The site on this DUF192 domain-containing protein from Acidobacteriota poses a mixed chemical problem. A short helix bearing acidic side chains lies beside loops that expose both nonpolar surface and backbone polar groups, so a binder must deal with charge, shape and hydrogen bonding in one small area.

The target sequence is: MIPFLLAVVLAGQAATPTCVLPDNTVVSLELAVTDEQKAVGLMFRDVLPPNHGMLFLFDREDYLPFWMKNTLIPLDFIWLDASGTVVDVKASVPPCKLDPCPSYKPSRPARAVLELAAGQAAAHGVKPGVRLTFTAVPGYPVAGEGRR

The starting design, a 63-residue minibinder, is: GAYDDEESIRRAIRGRFRLVGLSEDQIDELERRLTPDELFDLFLEAIVDPNAASRGLAEARRR

Predicted complex (target, then binder):
Amino acid sequence: MIPFLLAVVLAGQAATPTCVLPDNTVVSLELAVTDEQKAVGLMFRDVLPPNHGMLFLFDREDYLPFWMKNTLIPLDFIWLDASGTVVDVKASVPPCKLDPCPSYKPSRPARAVLELAAGQAAAHGVKPGVRLTFTAVPGYPVAGEGRR
Amino acid sequence: GAYDDEESIRRAIRGRFRLVGLSEDQIDELERRLTPDELFDLFLEAIVDPNAASRGLAEARRR
Repeated sequence: MIPFLLAVVLAGQAATPTCVLPDNTVVSLELAVTDEQKAVGLMFRDVLPPNHGMLFLFDREDYLPFWMKNTLIPLDFIWLDASGTVVDVKASVPPCKLDPCPSYKPSRPARAVLELAAGQAAAHGVKPGVRLTFTAVPGYPVAGEGRR
Repeated sequence: GAYDDEESIRRAIRGRFRLVGLSEDQIDELERRLTPDELFDLFLEAIVDPNAASRGLAEARRR
């Protein structure tokens, strides 16, 4: 029992992706990289703690529509360019349990989307033009654009 | 979550059905017989049950 639990714990302690918000708040990230991870997102979650978020990563820059299908808690949507700079925010987007669910698009193309619990963007100064800092996020920000 | 566009969601769905053993023709048939909402619900089921997609196809054929 103990050896197997220890091995699982050690394997699960790989560097945790994080984001630092403008007020120096640190957010622990779940990453959605595959099409399946991005389609599922935060569906069916009962809670998203205020220091937790999900970062959706794309291999292209586009308008990246997002929705709240099967999402039970309200969220802030934060669209980011290739450098980690905020291009748009949709605050306190409501849950949607019945189709059809509206989609939300940013005012300009984005490369990534950060989802936070509703209200966290405003509480921590996340607004268009602000640059966020990421750690342990493979391939993002895009090389030569926001790593420094 | 992501509603990037209908193509990215479609890729996710088809990818999962392929993974659990459906042929391209079977996946095409599911897309023809099911509404988008039914197809997405089957996709979610197939993530946790590898036999869900083939059961869903058999069910769809009976309607």

Every structure and every effect on binding described here is computed, not measured. At the start, the binder's N-terminal loop lies along target P65, F66 and W67, while its first and third helices meet the target helix carrying D35 and E36.

We begin with A2→H in the binder's N-terminal loop, where alanine rests against target K38, F56 and F66 and pairs its backbone with K38. Here the mutation greatly raises predicted binding, and the variant becomes the current lead. Histidine hydrogen-bonds to target W67 and the backbone of A39 and K69. Notice that the loop shifts register: binder G1 now bonds to target L42 and T71, H2 to the backbone of target W67, and Y3 to that of target K38. This arrangement may matter more than the histidine ring itself.

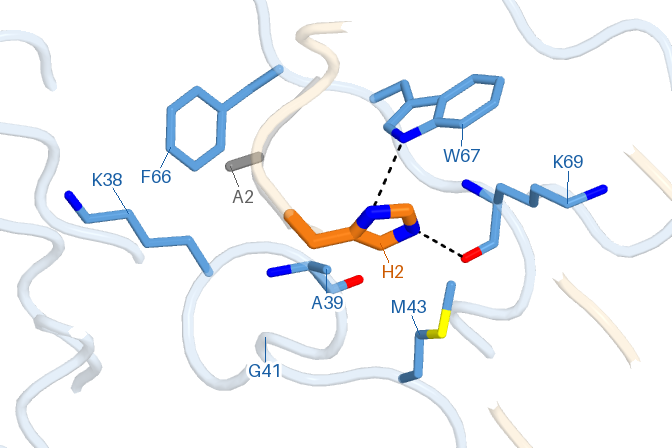
A2→H, with the old side chain gray, the new one orange, and target residues including K38, A39, W67 and K69 blue. Dashes in these pictures mark polar contacts in a single prediction; only those that persist from model to model count as bonds in the text.

The next step, E7→A, changes a first-helix glutamate that has no lasting contact with the target. The variant is predicted to be neither stronger nor weaker than the current lead, and it is not kept. Alanine finds no partner either, which probably explains the indifference.

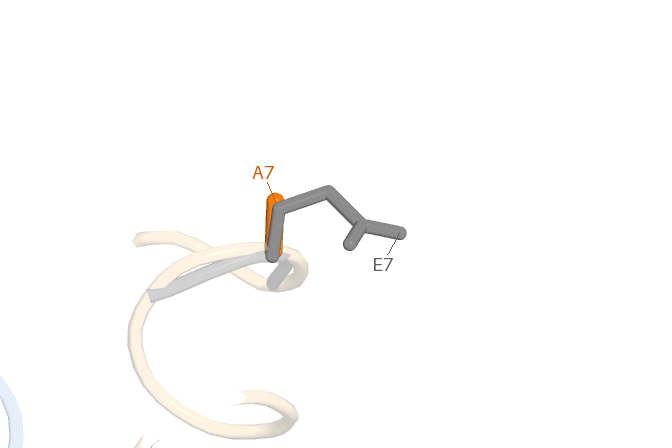
E7→A, with no target residue near enough to be drawn.

Y3→M replaces a loop tyrosine nestled among target K38, F58, L64, P65 and F66. Following this mutation, the binder is expected to bind far less tightly, so tyrosine stays. Methionine keeps the backbone bond to target K38 but misses L64 and P65, and binder S8 loses its hydrogen bond to target D35. A flexible chain seems a poor substitute for the broad ring.

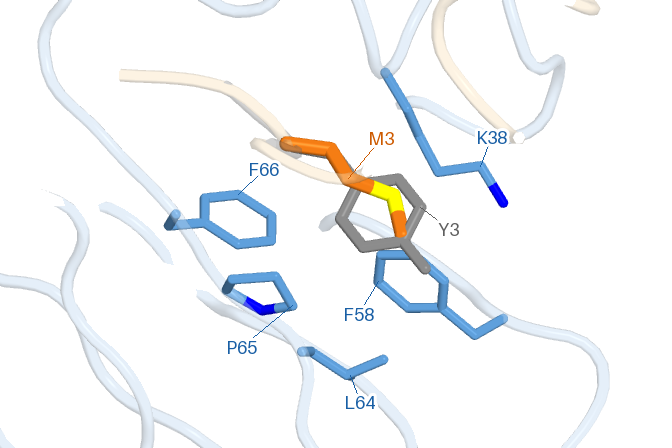
Y3→M among target K38, F58, L64, P65 and F66.

G1→D and I47→L come together. The binder's terminal glycine bonds through its backbone to target L42, T71 and E115, while I47, in the third helix, leans on target E36. Predicted affinity after the pair is sharply reduced, and both are dropped. The aspartate makes new hydrogen bonds but brings its negative charge close to target E115, whereas leucine still touches target E36. Repulsion is the likelier culprit, though neither mutation is tested alone.

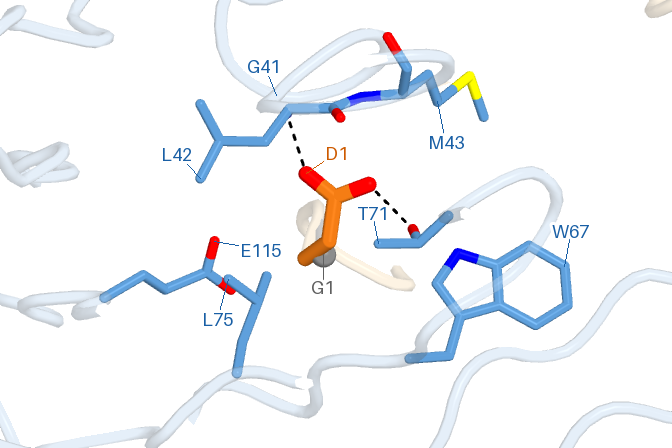
G1→D near target L42, M43, T71 and E115.

S8→H alters the first-helix serine that hydrogen-bonds to target D35. The computed outcome is a loss of binding, and serine is retained. Histidine bonds to both the side chain and backbone of target D35 and touches K38. These added contacts do not explain the loss.

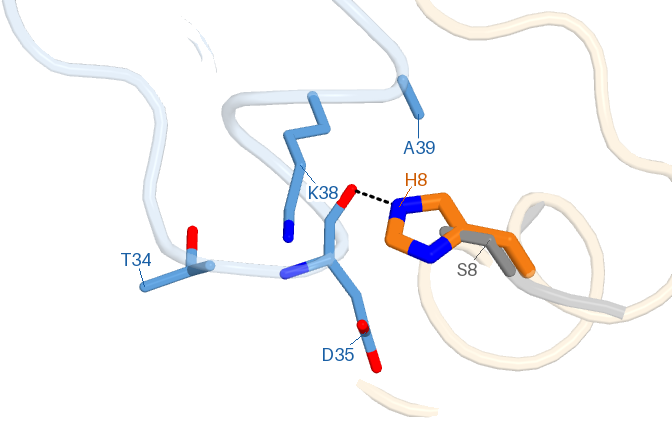
S8→H beside target T34, D35, K38 and A39.

R16→G and L44→Q change a first-helix arginine that forms a salt bridge with target E36 and a third-helix leucine lying against target M43 and F44. The pair is predicted to make the binder far inferior to the current lead and is discarded. The variant cannot be placed reliably on the target. Losing the charge pair, loosening a helix with glycine and making a nonpolar contact polar could each contribute.

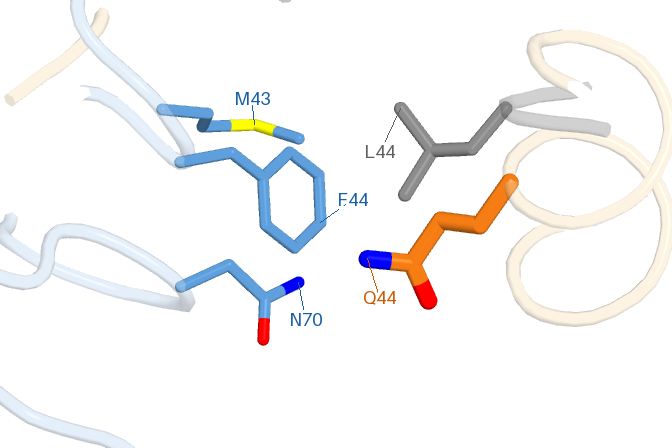
L44→Q with target M43, F44 and N70.

Y3→E returns to the binder tyrosine that spans target K38, F58 and L64 through F66. Here the mutation lowers modelled binding steeply and is not adopted. Glutamate hydrogen-bonds to target S103 and pairs its backbone with P65, while binder G1 leaves target L42 and T71 for W67. The loop has slipped back toward its starting register, plausibly because a carboxylate is ill suited to the ring's largely nonpolar seat.

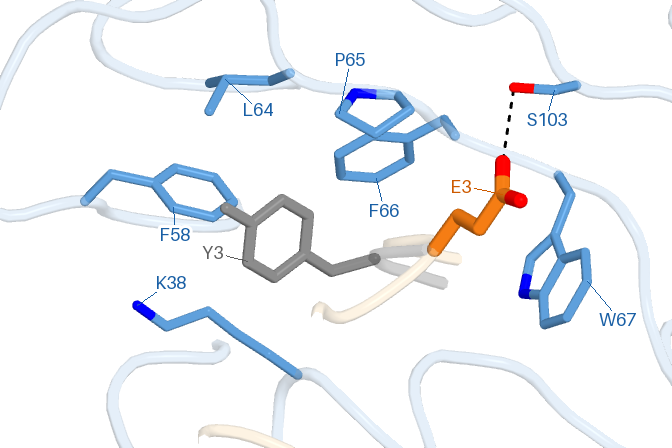
Y3→E with target K38, F58, P65, F66, W67 and S103.

F43→Y adds a hydroxyl to a third-helix ring that contacts target E36, A39 and V40. The variant is computed to bind about as well as the current lead, which stands. Tyrosine gains a hydrogen bond to target E36 but gives up A39 and V40, and binder L44 parts from target M43. The polar gain may simply offset the lost packing.

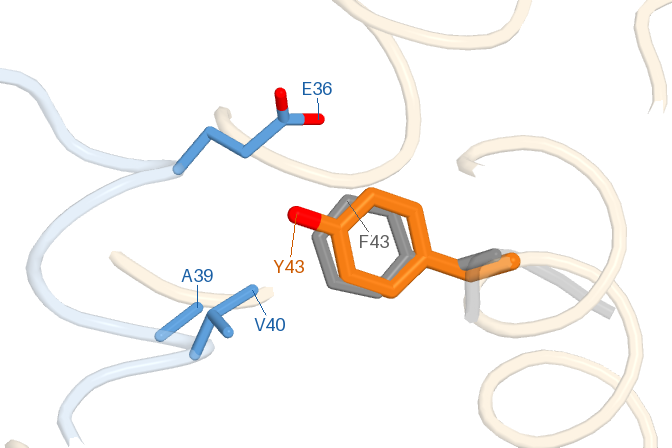
F43→Y beside target E36, A39 and V40.

D4→K and R16→E reverse two binder charges. D4, in the loop, lies along target P65, F66 and W67 and hydrogen-bonds to S103, while R16 pairs with target E36. With these mutations the binder is expected to hold much less tightly, and neither is kept. Lysine loses the bond to target S103 and some packing, and the new glutamate faces the like charge of target E36. Either change could be costly.

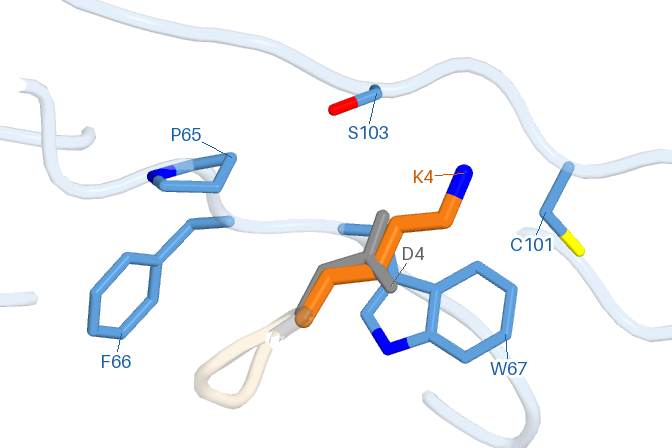
D4→K near target P65, F66, W67 and S103.

D4→E and I47→E lengthen that same aspartate beside target S103 and put a charge on the binder position touching target E36. Modelled affinity falls greatly, so the current lead is unchanged. Binder E4 preserves the aspartate's contacts, but E47 leaves target E36 and only grazes V40. This suggests that an acid is unwelcome near the acidic helix, although the step cannot separate the two mutations.

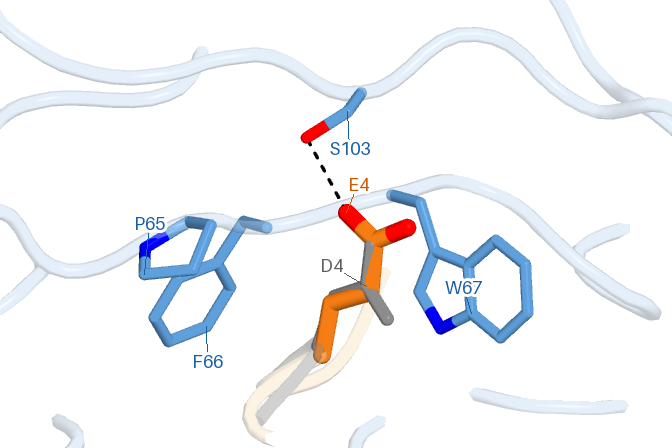
D4→E with target P65, F66, W67 and S103.

A12→K changes a first-helix alanine that sits against target D35 and E36. The predicted outcome is a large loss of binding, and alanine stays. No dependable bound arrangement emerges. Lysine looks attractive beside these acids, but the helices probably approach too closely to admit it.

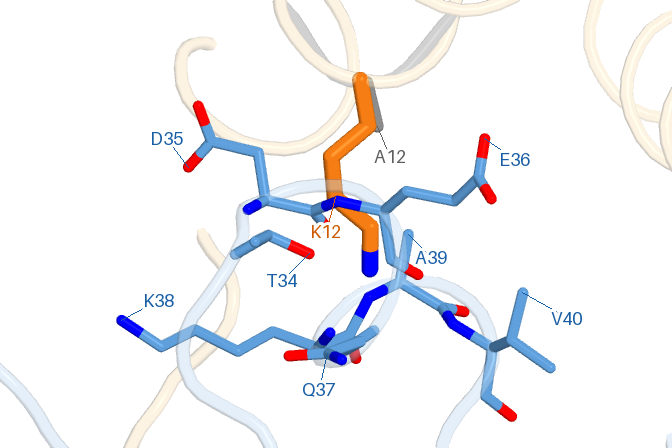
A12→K, overlaid on the earlier design's pose, with target T34 through V40.

H2→A and A12→N remove the loop histidine bonded to target A39, W67 and K69 and enlarge the alanine facing target D35 and E36. Together they are predicted to leave the binder far inferior to the current lead, and they are set aside. The binder's placement is uncertain. Restoring A2 undoes the first step's mutation, so asparagine cannot be assigned the blame.

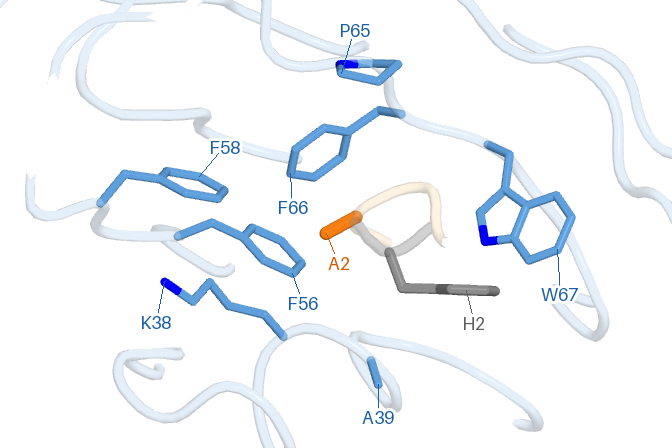
H2→A near target K38, F56, F66 and W67.

H2→M and Y3→F exchange the same histidine, next to target W67, and strip the hydroxyl from the tyrosine lying between target K38 and F66. Here the mutations markedly lower predicted binding, and both are rejected. Methionine contacts only target W67, phenylalanine keeps only target K38 and F58, and binder G1 loses its bond to target L42. The whole loop appears less well seated, though either mutation could be responsible.

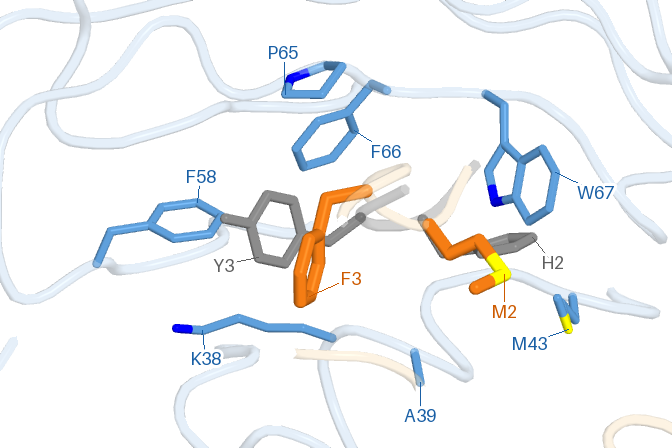
H2→M and Y3→F with target K38, F58, F66 and W67.

F40→Y modifies a third-helix ring resting on target M43 and K69. This variant is predicted to be neither the stronger nor the weaker binder, so phenylalanine remains. Tyrosine keeps target K69 but not M43, while binder F43 and I47 lose touch with target V40 and E36, respectively. This part of the interface seems to tolerate some rearrangement.

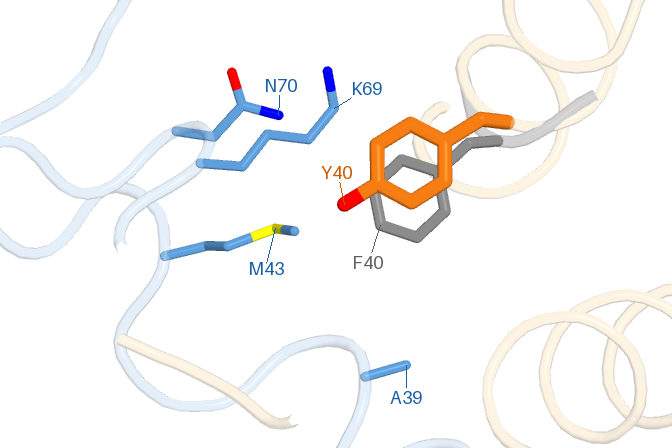
F40→Y beside target A39, M43, K69 and N70.

D4→E and A12→E place glutamates at the loop position bonded to target S103 and the helix position against target D35 and E36. Following these mutations, the binder is expected to bind far more weakly, and they are not carried forward. There is no trustworthy complex to inspect. Crowding and repulsion at binder position 12 are plausible, but D4→E has not been tried alone and may share the cost.

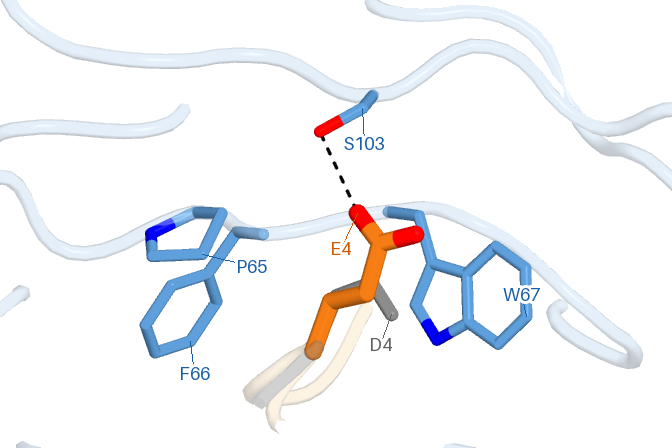
D4→E alongside target P65, F66, W67 and S103.

H2→G and D5→N both lie in the binder's loop. The histidine touches target A39, V40, M43, W67 and K69, whereas D5 has no regular partner. Predicted affinity after this step is improved, and the variant becomes the current lead. Glycine retains just the backbone bond to target W67, asparagine makes no lasting contact, and the shifted register survives. That register evidently does not need histidine. Glycine's flexibility may let the backbone settle more easily, but removing a negative charge at position 5 may also help.

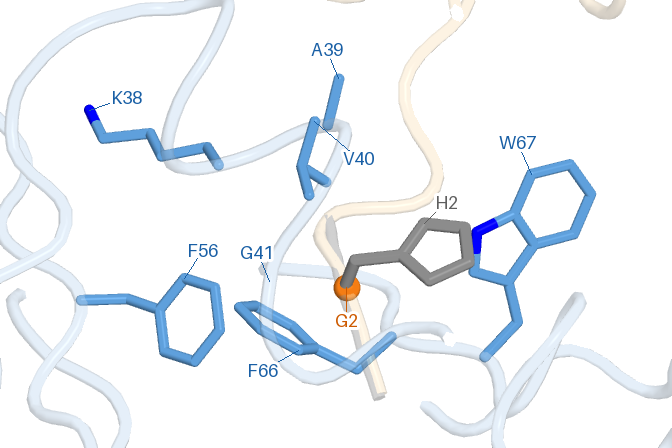
H2→G near target K38, A39, V40, F66 and W67.

This last variant is the best overall. It differs from the start by A2→G and D5→N and is predicted to bind far better.

Its sequence is: GGYDNEESIRRAIRGRFRLVGLSEDQIDELERRLTPDELFDLFLEAIVDPNAASRGLAEARRR

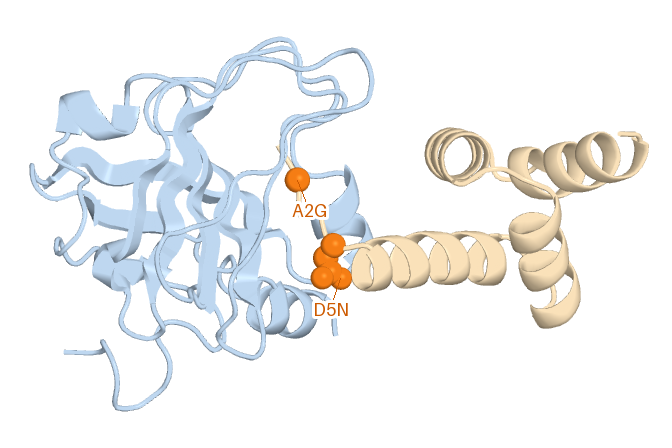
The final complex, with the target pale blue, the binder pale orange and the side chains that differ from the start as orange spheres.

The predictions favor a binder whose N-terminal backbone is laced to the target: G1 to target L42, T71 and E115, position 2 to target W67, Y3 to target K38, and D4 to target P65. The favored loop has glycine first, glycine or histidine second, tyrosine third to cover the nonpolar patch, and aspartate fourth to reach target S103. Glycine at position 2 is seen only together with N5.

On the binder's first helix, the predictions favor small residues at S8 and A12, with R11 and R16 paired to target D35 and E36. On the third, F40, F43, L44 and I47 supply nonpolar packing, and tyrosine is tolerated at 40 or 43. They argue against losing the ring at position 3 or adding bulk at 8 or 12. Less certainly, since the evidence comes from paired mutations, they also argue against placing acids near target E36 or E115.